Fitting a nanobody to an ArnR1-like winged helix-turn-helix protein

A surface that mixes charged and nonpolar groups poses a chemical problem: a binder must cover the nonpolar parts without burying charges that have no partner. The target here, an ArnR1-like winged helix-turn-helix domain-containing protein, has such a site. Its helices place glutamates and arginines among aromatic and aliphatic side chains, next to a loop near the C-terminus.

Target sequence: MGSPSPPDRPDLFVVARFLERLWREGEPMVKTRLQVAANVNYDVFAKYLAWFQSRGLVNLESDADGRDRVAITEKGKRAYRQLVEWINEFVRGERMDGPLWR

Starting nanobody: QGQLVESGGGLVQPGGSLRLSCADAGDEFSFYTVAWYRQAPGKERELVARIYTVGRTKYADFVKGRFTISRDNAKSTLYLQMNSLKPEDTAMYYCARVFKGLSGDAEAYWGQGTRVTVSA

This is the structural model for those sequences.
């Protein structure tokens, strides 16, 4: 199985993608819907989710229907912003003179 | 999320100096790229200067070394030192926290602005 690195060496683009999906959702997201959106196999998804929880970046909650939901924490939002700003500046070479709005 | 509050604007003669401040009431200031924009009457809002989270800066061409952007993360405050002011610098000056997401979506959070008037 060509699985990603162990949890203590996560692929930071995968981390950024997971956190972005939760950040854009704006509310707790059904766990199975997050897995589908992340487009990774279950073993990879489970490892990253456990890693996010262990770092305090997400919480698991039960909704009124008994389904598990994943919620990004304030620490998770900070981690997302810092990671993506670094990527935009140093990996993508973001231009400053463009519009800030879409 | 904190509110951004600009101060330090006023009336100054050509060649004079002003120091603008922008206080961020929140505790996330150090995690944002922050910038000064300006808007003169009848014109579009334009970037003046930007300072990244790691301290790197960028200036609009019209600044030509006259302005210096800086930040103090301990005080959650952004500054703009403006020297050698010209009448064409007359504008409302806004600070902003800016963020571009991984997917390219961009957000900006604006202050109310502080007015700078440069006249003889």
């Amino acid at each position: 199985m060509g699985s990603p690195s162990p949890p203590d060496r996560p692929d930071l683009f995968v981390v950024a993608r997971f956190l972005e999906r939760l950040w854009r959702e704006g509310e707790p997201m059904v766990k199975t819907r997050l897995q589908v959106a992340a487009n990774v196999n279950y073993d990879v998804f489970a490892k990253y989710l456990a890693w996010f929880q262990s770092r305090g970046l997400v919480n698991l909650e039960s909704d009124a229907d008994g389904r598990d939901r994943v919620a990004i924490t304030e620490k998770g939002k900070r981690a997302y912003r810092q990671l993506v700003e670094w990527i935009n500046e140093f990996v993508r070479g973001e231009r400053m003179d463009g519009p800030l709005w879409r | 999320q904190g509110q951004l509050v600009e101060s330090g604007g006023g009336l100054v003669q050509p060649g004079g100096s002003l120091r603008l401040s922008c206080a961020d009431a929140g505790d996330e200031f150090s995690f944002y790229t922050v910038a000064w924009y300006r808007q003169a009457p009848g014109k579009e809002r334009e970037l003046v200067a930007r300072i990244y989270t790691v301290g790197r800066t960028k200036y609009a061409d019209f600044v030509k070394g006259r302005f210096t952007i800086s930040r103090d993360n301990a005080k959650s405050t952004l500054y703009l030192q403006m020297n050698s002011l010209k009448p064409e610098d007359t504008a409302m000056y806004y600070c902003a926290r800016v963020f571009k997401g991984l997917s390219g979506d961009a957000e900006a959070y604006w202050g109310q602005g502080t007015r700078v008037t440069v006249s003889a």

All structures here are model-generated, and the effects on binding are predicted from them rather than measured. Numbering runs sequentially along each chain, and residues belong to the binder unless marked as the target's. Each variant is compared with the current lead, initially the starting nanobody.

Trial 1. With E to Y at position 28 and F to K at position 99, the predicted interaction is about the same. Position 28 gives up a salt bridge to target R81, and position 99 loses its packing against target W23, Y80, R81 and V84. The contacts do not explain why this costs so little. Neither change is kept.

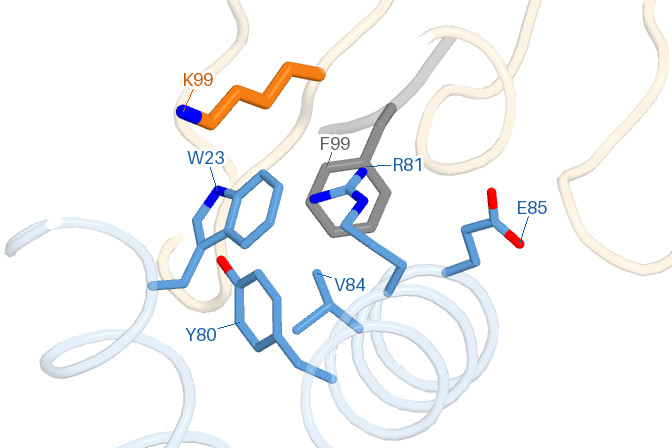
F to K at position 99 near target W23, Y80 and R81, with the old side chain gray, the new orange and target residues blue. Only one of the repeated predictions is pictured each time, with dashes for its possible hydrogen bonds; a bond that most other predictions lack is treated as absent in the text.

Trial 2. When K to I at position 100 and G to S at position 101 enter CDR3, predicted affinity rises. I100 keeps a backbone hydrogen bond to target N88 and rests against target M96 and W101. S101 hydrogen-bonds to target E20 and meets target W23, where glycine makes only glancing contacts. Either the nonpolar packing or the new hydroxyl could help. This variant becomes the current lead.

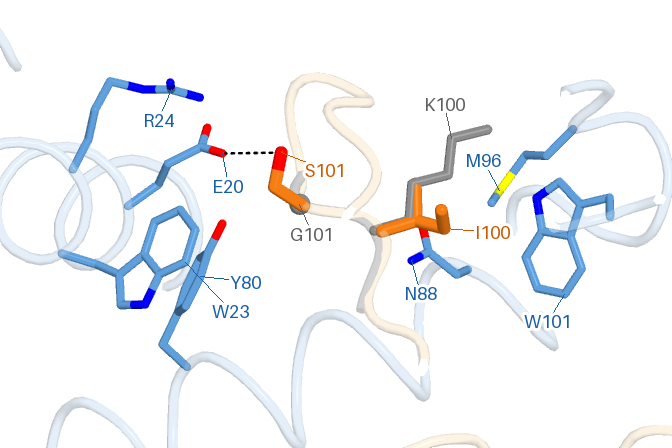
K to I at position 100 and G to S at position 101, near target E20, W23, M96 and W101.

Trial 3. The variant with V to I at position 98 and A to D at position 108 is modelled as affinity-preserving. The longer I98 reaches target M96 and W101, while D108 contacts target L100 as alanine does. Other contacts with that loop disappear, perhaps cancelling any gain. The current lead stands.

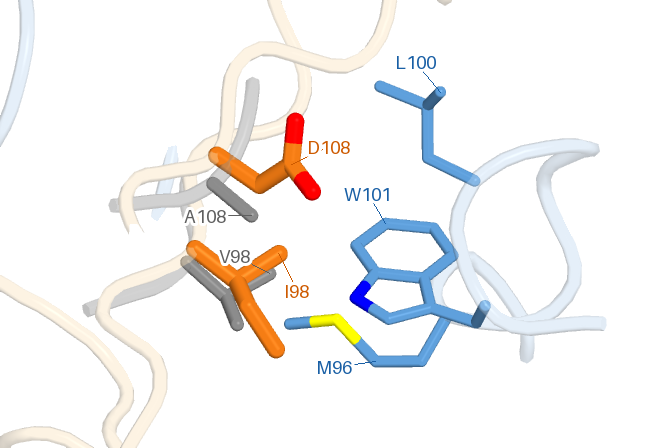
V to I at position 98 and A to D at position 108, near target M96, L100 and W101.

Trial 4. In the presence of F to N at position 31, I to L at position 100 and L to D at position 102, computed binding appears greatly diminished. No reliable pose emerges. In the current lead, L102 lies against target A16 and R17, and burying a carboxylate there is plausibly costly, though the other changes may contribute.

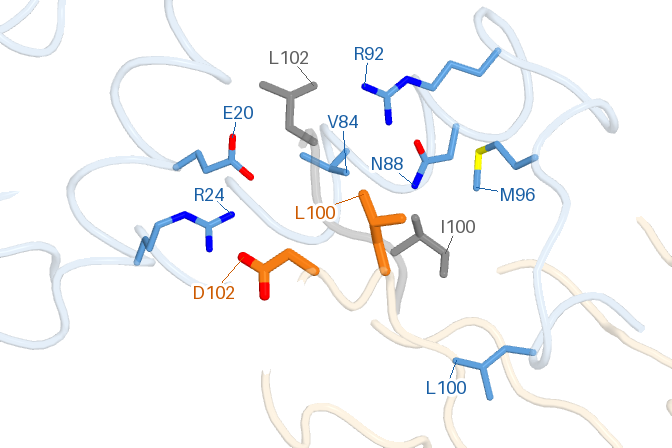
I to L at position 100 and L to D at position 102, overlaid on the earlier pose near target E20, N88 and M96.

Trial 5. Changing Y to S at position 32 and F to W at position 99 is expected to weaken binding. Position 32 only grazes target R81 either way. W99 retains target W23 and R81 but loses target Y80, V84 and E85, and S101 loses its bond to target E20. The larger ring may displace the CDR3 tip.

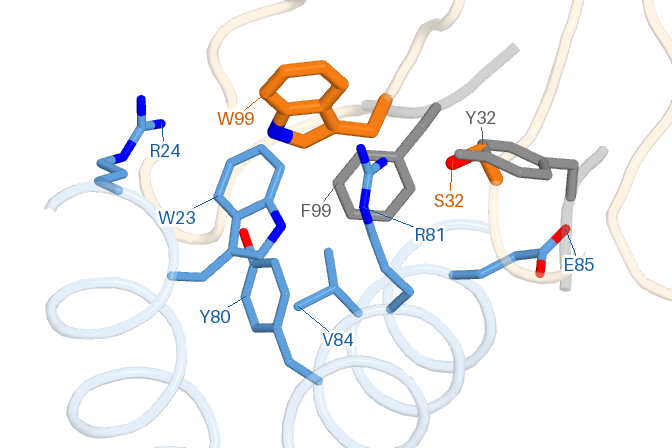
Y to S at position 32 and F to W at position 99, near target W23, Y80 and R81.

Trial 6. With K to N at position 58, S to H at position 103 and E to L at position 107, the predicted interaction suffers. N58 hydrogen-bonds to target E94, H103 still bonds to target E20 and R24, and L107 still meets target W23. Possible costs are the lost backbone bond from position 103 to target E20 and the lost packing of I100 against target M96.

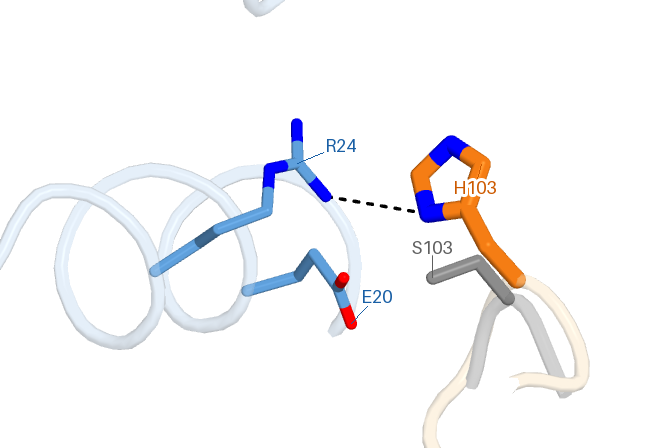
S to H at position 103, near target E20 and R24.

Trial 7. When R to N at position 56 and A to S at position 108 enter the binder, predicted affinity holds. Position 56 loses a salt bridge to target E94, and position 108 lets go of target L100. Both contacts seem dispensable, but the changes are not kept.

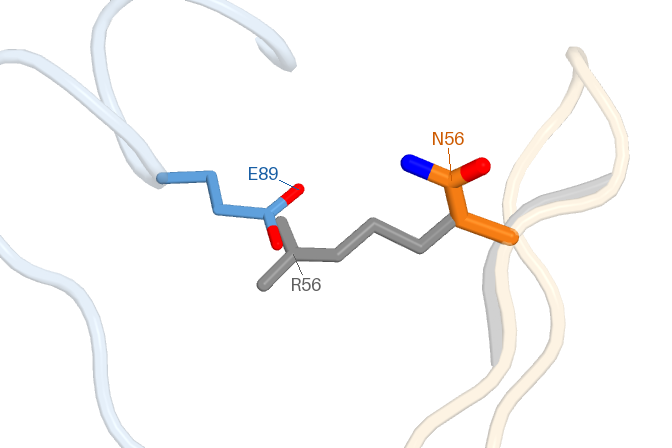
R to N at position 56 near target E89, with the old binder overlaid on the new pose.

Trial 8. The variant with E to Y at position 107 and A to Y at position 108 is modelled as affinity-enhancing. Y107 sits against target W23, whose indole may suit an aromatic neighbour better than a carboxylate. Y108 only brushes target L100 and W101, while R50 and K58 gain salt bridges to target D97. Neither change can be credited alone, and both join the current lead.

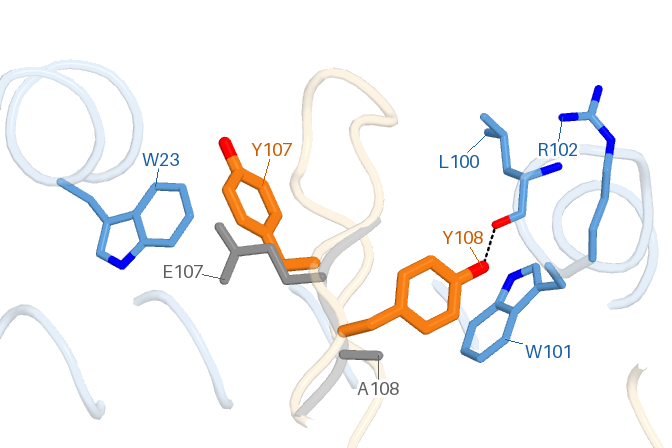
E to Y at position 107 and A to Y at position 108, near target W23, L100 and W101.

Trial 9. In the presence of E to Q at position 28, V to K at position 98 and F to Q at position 99, computed binding appears sharply diminished, with no dependable pose. The changes remove the charge paired with target R78 and R81, introduce one beside target W101, and eliminate the F99 ring. Since trial 1 tolerates losing E28 and F99, K98 is a reasonable suspect.

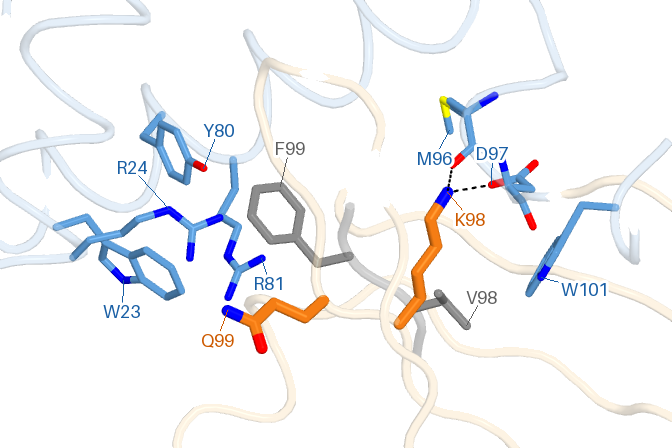
V to K at position 98 and F to Q at position 99, near target W23, R81 and W101.

Trial 10. Changing E to W at position 28, K to N at position 58 and S to Y at position 101 is expected to weaken binding severely. The binder cannot be placed with confidence. Salt-bridging side chains are removed, and tyrosine may be too large for serine's place beside target E20 and W23.

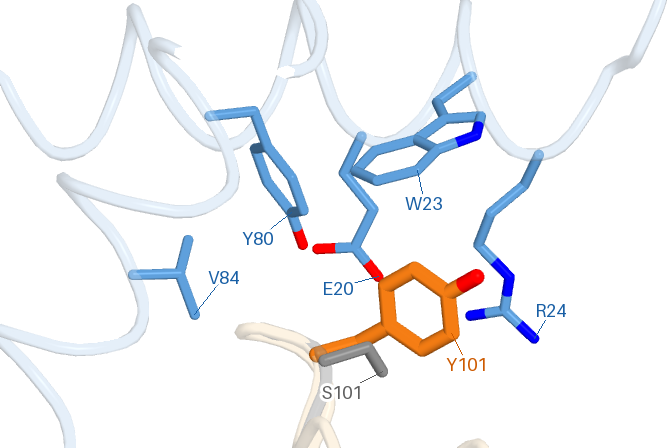
S to Y at position 101, near target E20, W23 and Y80.

Trial 11. With E to I at position 28, V to I at position 54 and L to I at position 102, the predicted interaction suffers greatly. The pose shifts, position 28 loses its salt bridges, and I54 meets target Q82. I102 finds nonpolar partners, including target F13 and I87, but loses the packing and backbone bond to target Y80. Shape may therefore matter here as well as hydrophobicity.

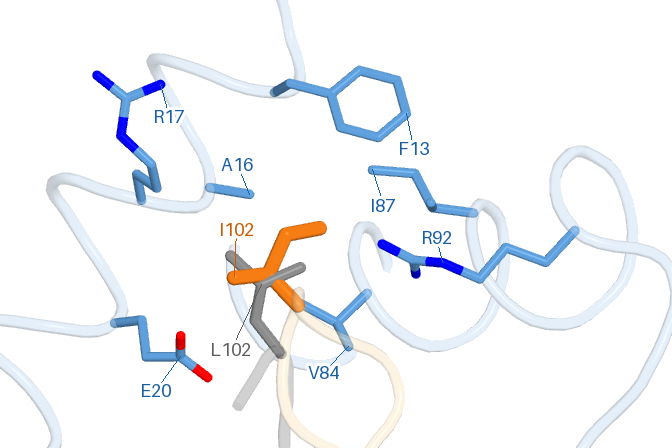
L to I at position 102, near target F13, A16 and I87.

Trial 12. When E to G at position 28, I to E at position 100 and Y to L at position 108 enter the binder, predicted affinity falls. In a shifted pose, E100 trades packing against target M96, L100 and W101 for a salt bridge to target R95, probably a poor exchange. Position 28 also loses its salt bridges, while position 108 remains marginal.

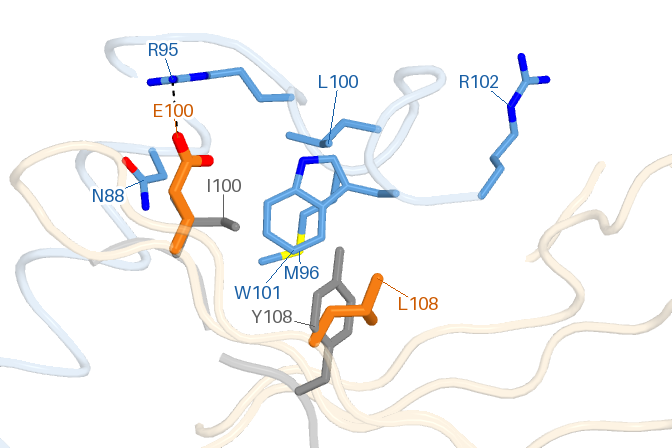
I to E at position 100 and Y to L at position 108, near target R95, M96 and W101.

Trial 13. The variant with S to R at position 30 and R to G at position 56 is modelled as affinity-preserving. Position 30 makes no lasting contact either way. G56 replaces a barely engaged arginine and offers a backbone bond to target E89, so little seems lost. The current lead stands.

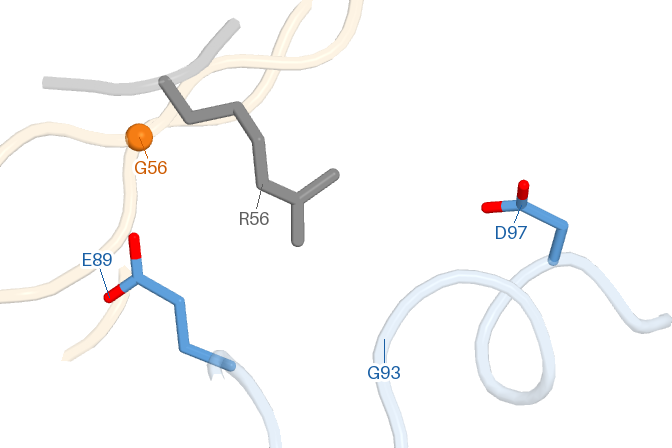
R to G at position 56, near target E89, G93 and D97.

Trial 14. In the presence of F to L at position 31, T to M at position 33 and L to K at position 102, computed binding appears greatly diminished. No trustworthy pose results. Methionine removes the hydroxyl that bonds to target E85, and lysine brings charge to leucine's place against target A16 and Y80. As in trial 4, charge burial is a likely cost.

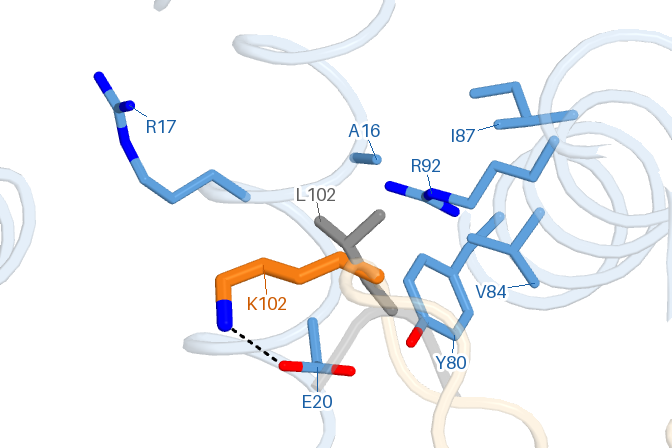
L to K at position 102, near target A16, R17 and Y80.

Trial 15. Changing K to L at position 58 and S to D at position 101 is expected to weaken binding. L58 cannot form the salt bridge to target D97. D101 gains one to target R24, but sets a negative charge beside target E20, serine's hydrogen-bond partner. The repulsion probably outweighs the new pairing.

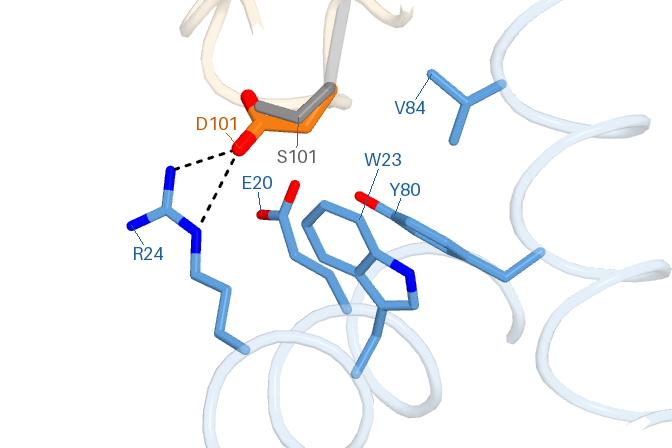
S to D at position 101, near target E20, W23 and R24.

Trial 16. With F to L at position 31 and V to S at position 54, the predicted interaction is essentially unaffected. Contact with target Q82 loosens, and R50 and K58 lose their salt bridges to target D97. A new hydrogen bond from S54 to target E89 may compensate. Neither change is kept.

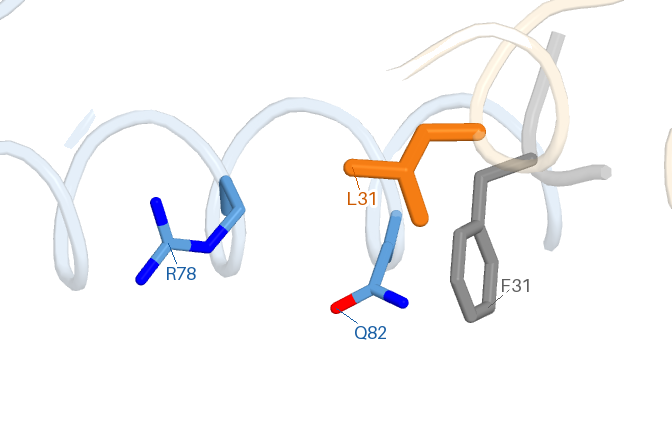
F to L at position 31, near target R78 and Q82.

Trial 17. When F to Y at position 31, K to R at position 58 and G to I at position 104 enter the binder, predicted affinity falls. Y31 bonds to target E74, R58 pairs with target E89, and I104 meets target R92 and L100. However, the pose shifts, breaking the E28 salt bridge to target R81 and parting F99 from target W23. The new contacts apparently fail to repay the disruption.

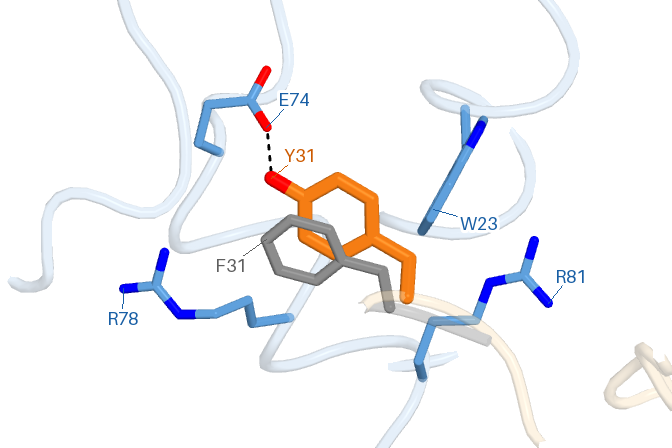
F to Y at position 31 near target W23, E74 and R78, with the old binder overlaid on the new pose.

Trial 18. The variant with T to S at position 53, V to G at position 54 and Y to A at position 108 is modelled as affinity-enhancing. S53 and A108 touch the target only lightly, but the backbones of G54, G55 and R56 now hydrogen-bond to target E89. Smaller side chains may let this CDR2 turn close around the glutamate. This variant becomes the current lead.

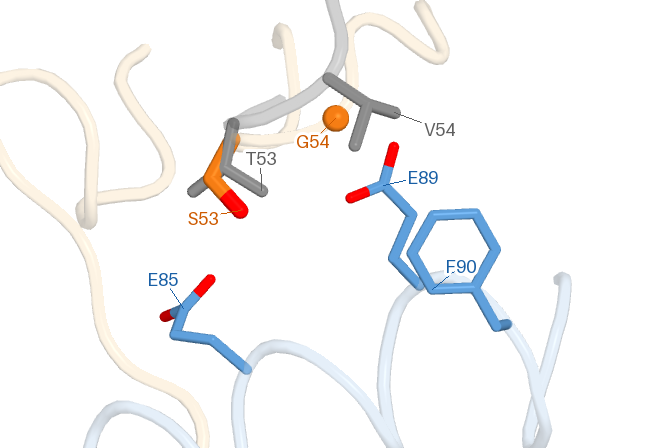
T to S at position 53 and V to G at position 54, near target E85, E89 and F90.

Trial 19. In the presence of F to Y at position 31, Y to L at position 52 and G to L at position 55, computed binding appears diminished. Position 31 moves from target Q82 to target R78. Position 52 loses its packing against target E89, and the turn loses its backbone bonds to that residue, although R56 gains a salt bridge to it. Leucine may disfavor the turn shape that glycine allows.

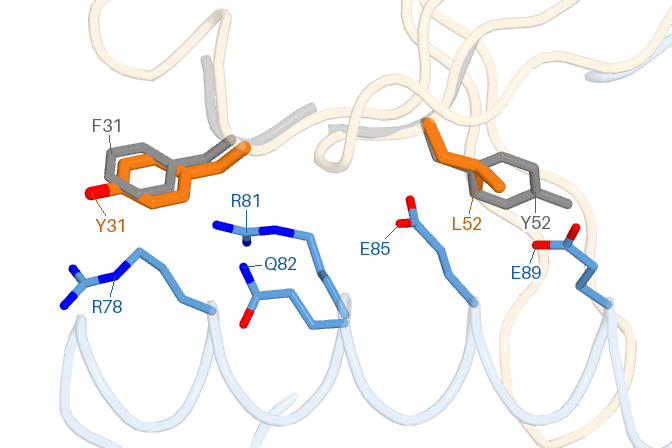
F to Y at position 31 and Y to L at position 52 near target R78, Q82 and E89, with the old binder overlaid on the new pose.

The best design is that of trial 18, which differs from the start by S53, G54, I100, S101 and Y107. It is predicted to bind far better than the start, with a moderately confident interface.

Final sequence: QGQLVESGGGLVQPGGSLRLSCADAGDEFSFYTVAWYRQAPGKERELVARIYSGGRTKYADFVKGRFTISRDNAKSTLYLQMNSLKPEDTAMYYCARVFISLSGDAYAYWGQGTRVTVSA

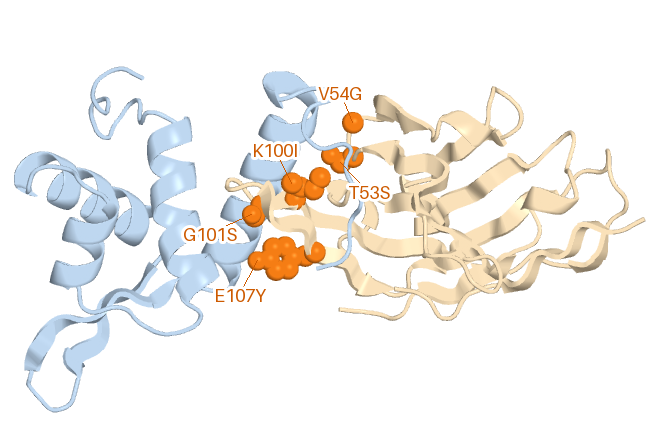
The final complex, with the target pale blue, the binder pale orange and side chains that differ from the start as orange spheres.

The predictions favor an interface carried by CDR3. They prefer leucine at position 102 against target A16 and R17, small serines at 101 and 103 bonding to target E20, and isoleucine at 100 against target M96 and L100. Phenylalanine at 99 and tyrosine at 107 cover target W23, although lysine at 99 is tolerated in one variant. Support comes from a glycine-rich CDR2 turn at target E89 and from charge pairs with target R78, R81 and D97, though these pairs can sometimes be lost without penalty. Because the changes come in groups, single-residue lessons remain inferences. With that caution, the predictions argue against charge or beta-branching at 102, bulk or negative charge at 101, glutamate at 100, tryptophan at 99, lysine at 98, and large side chains at 54 and 55.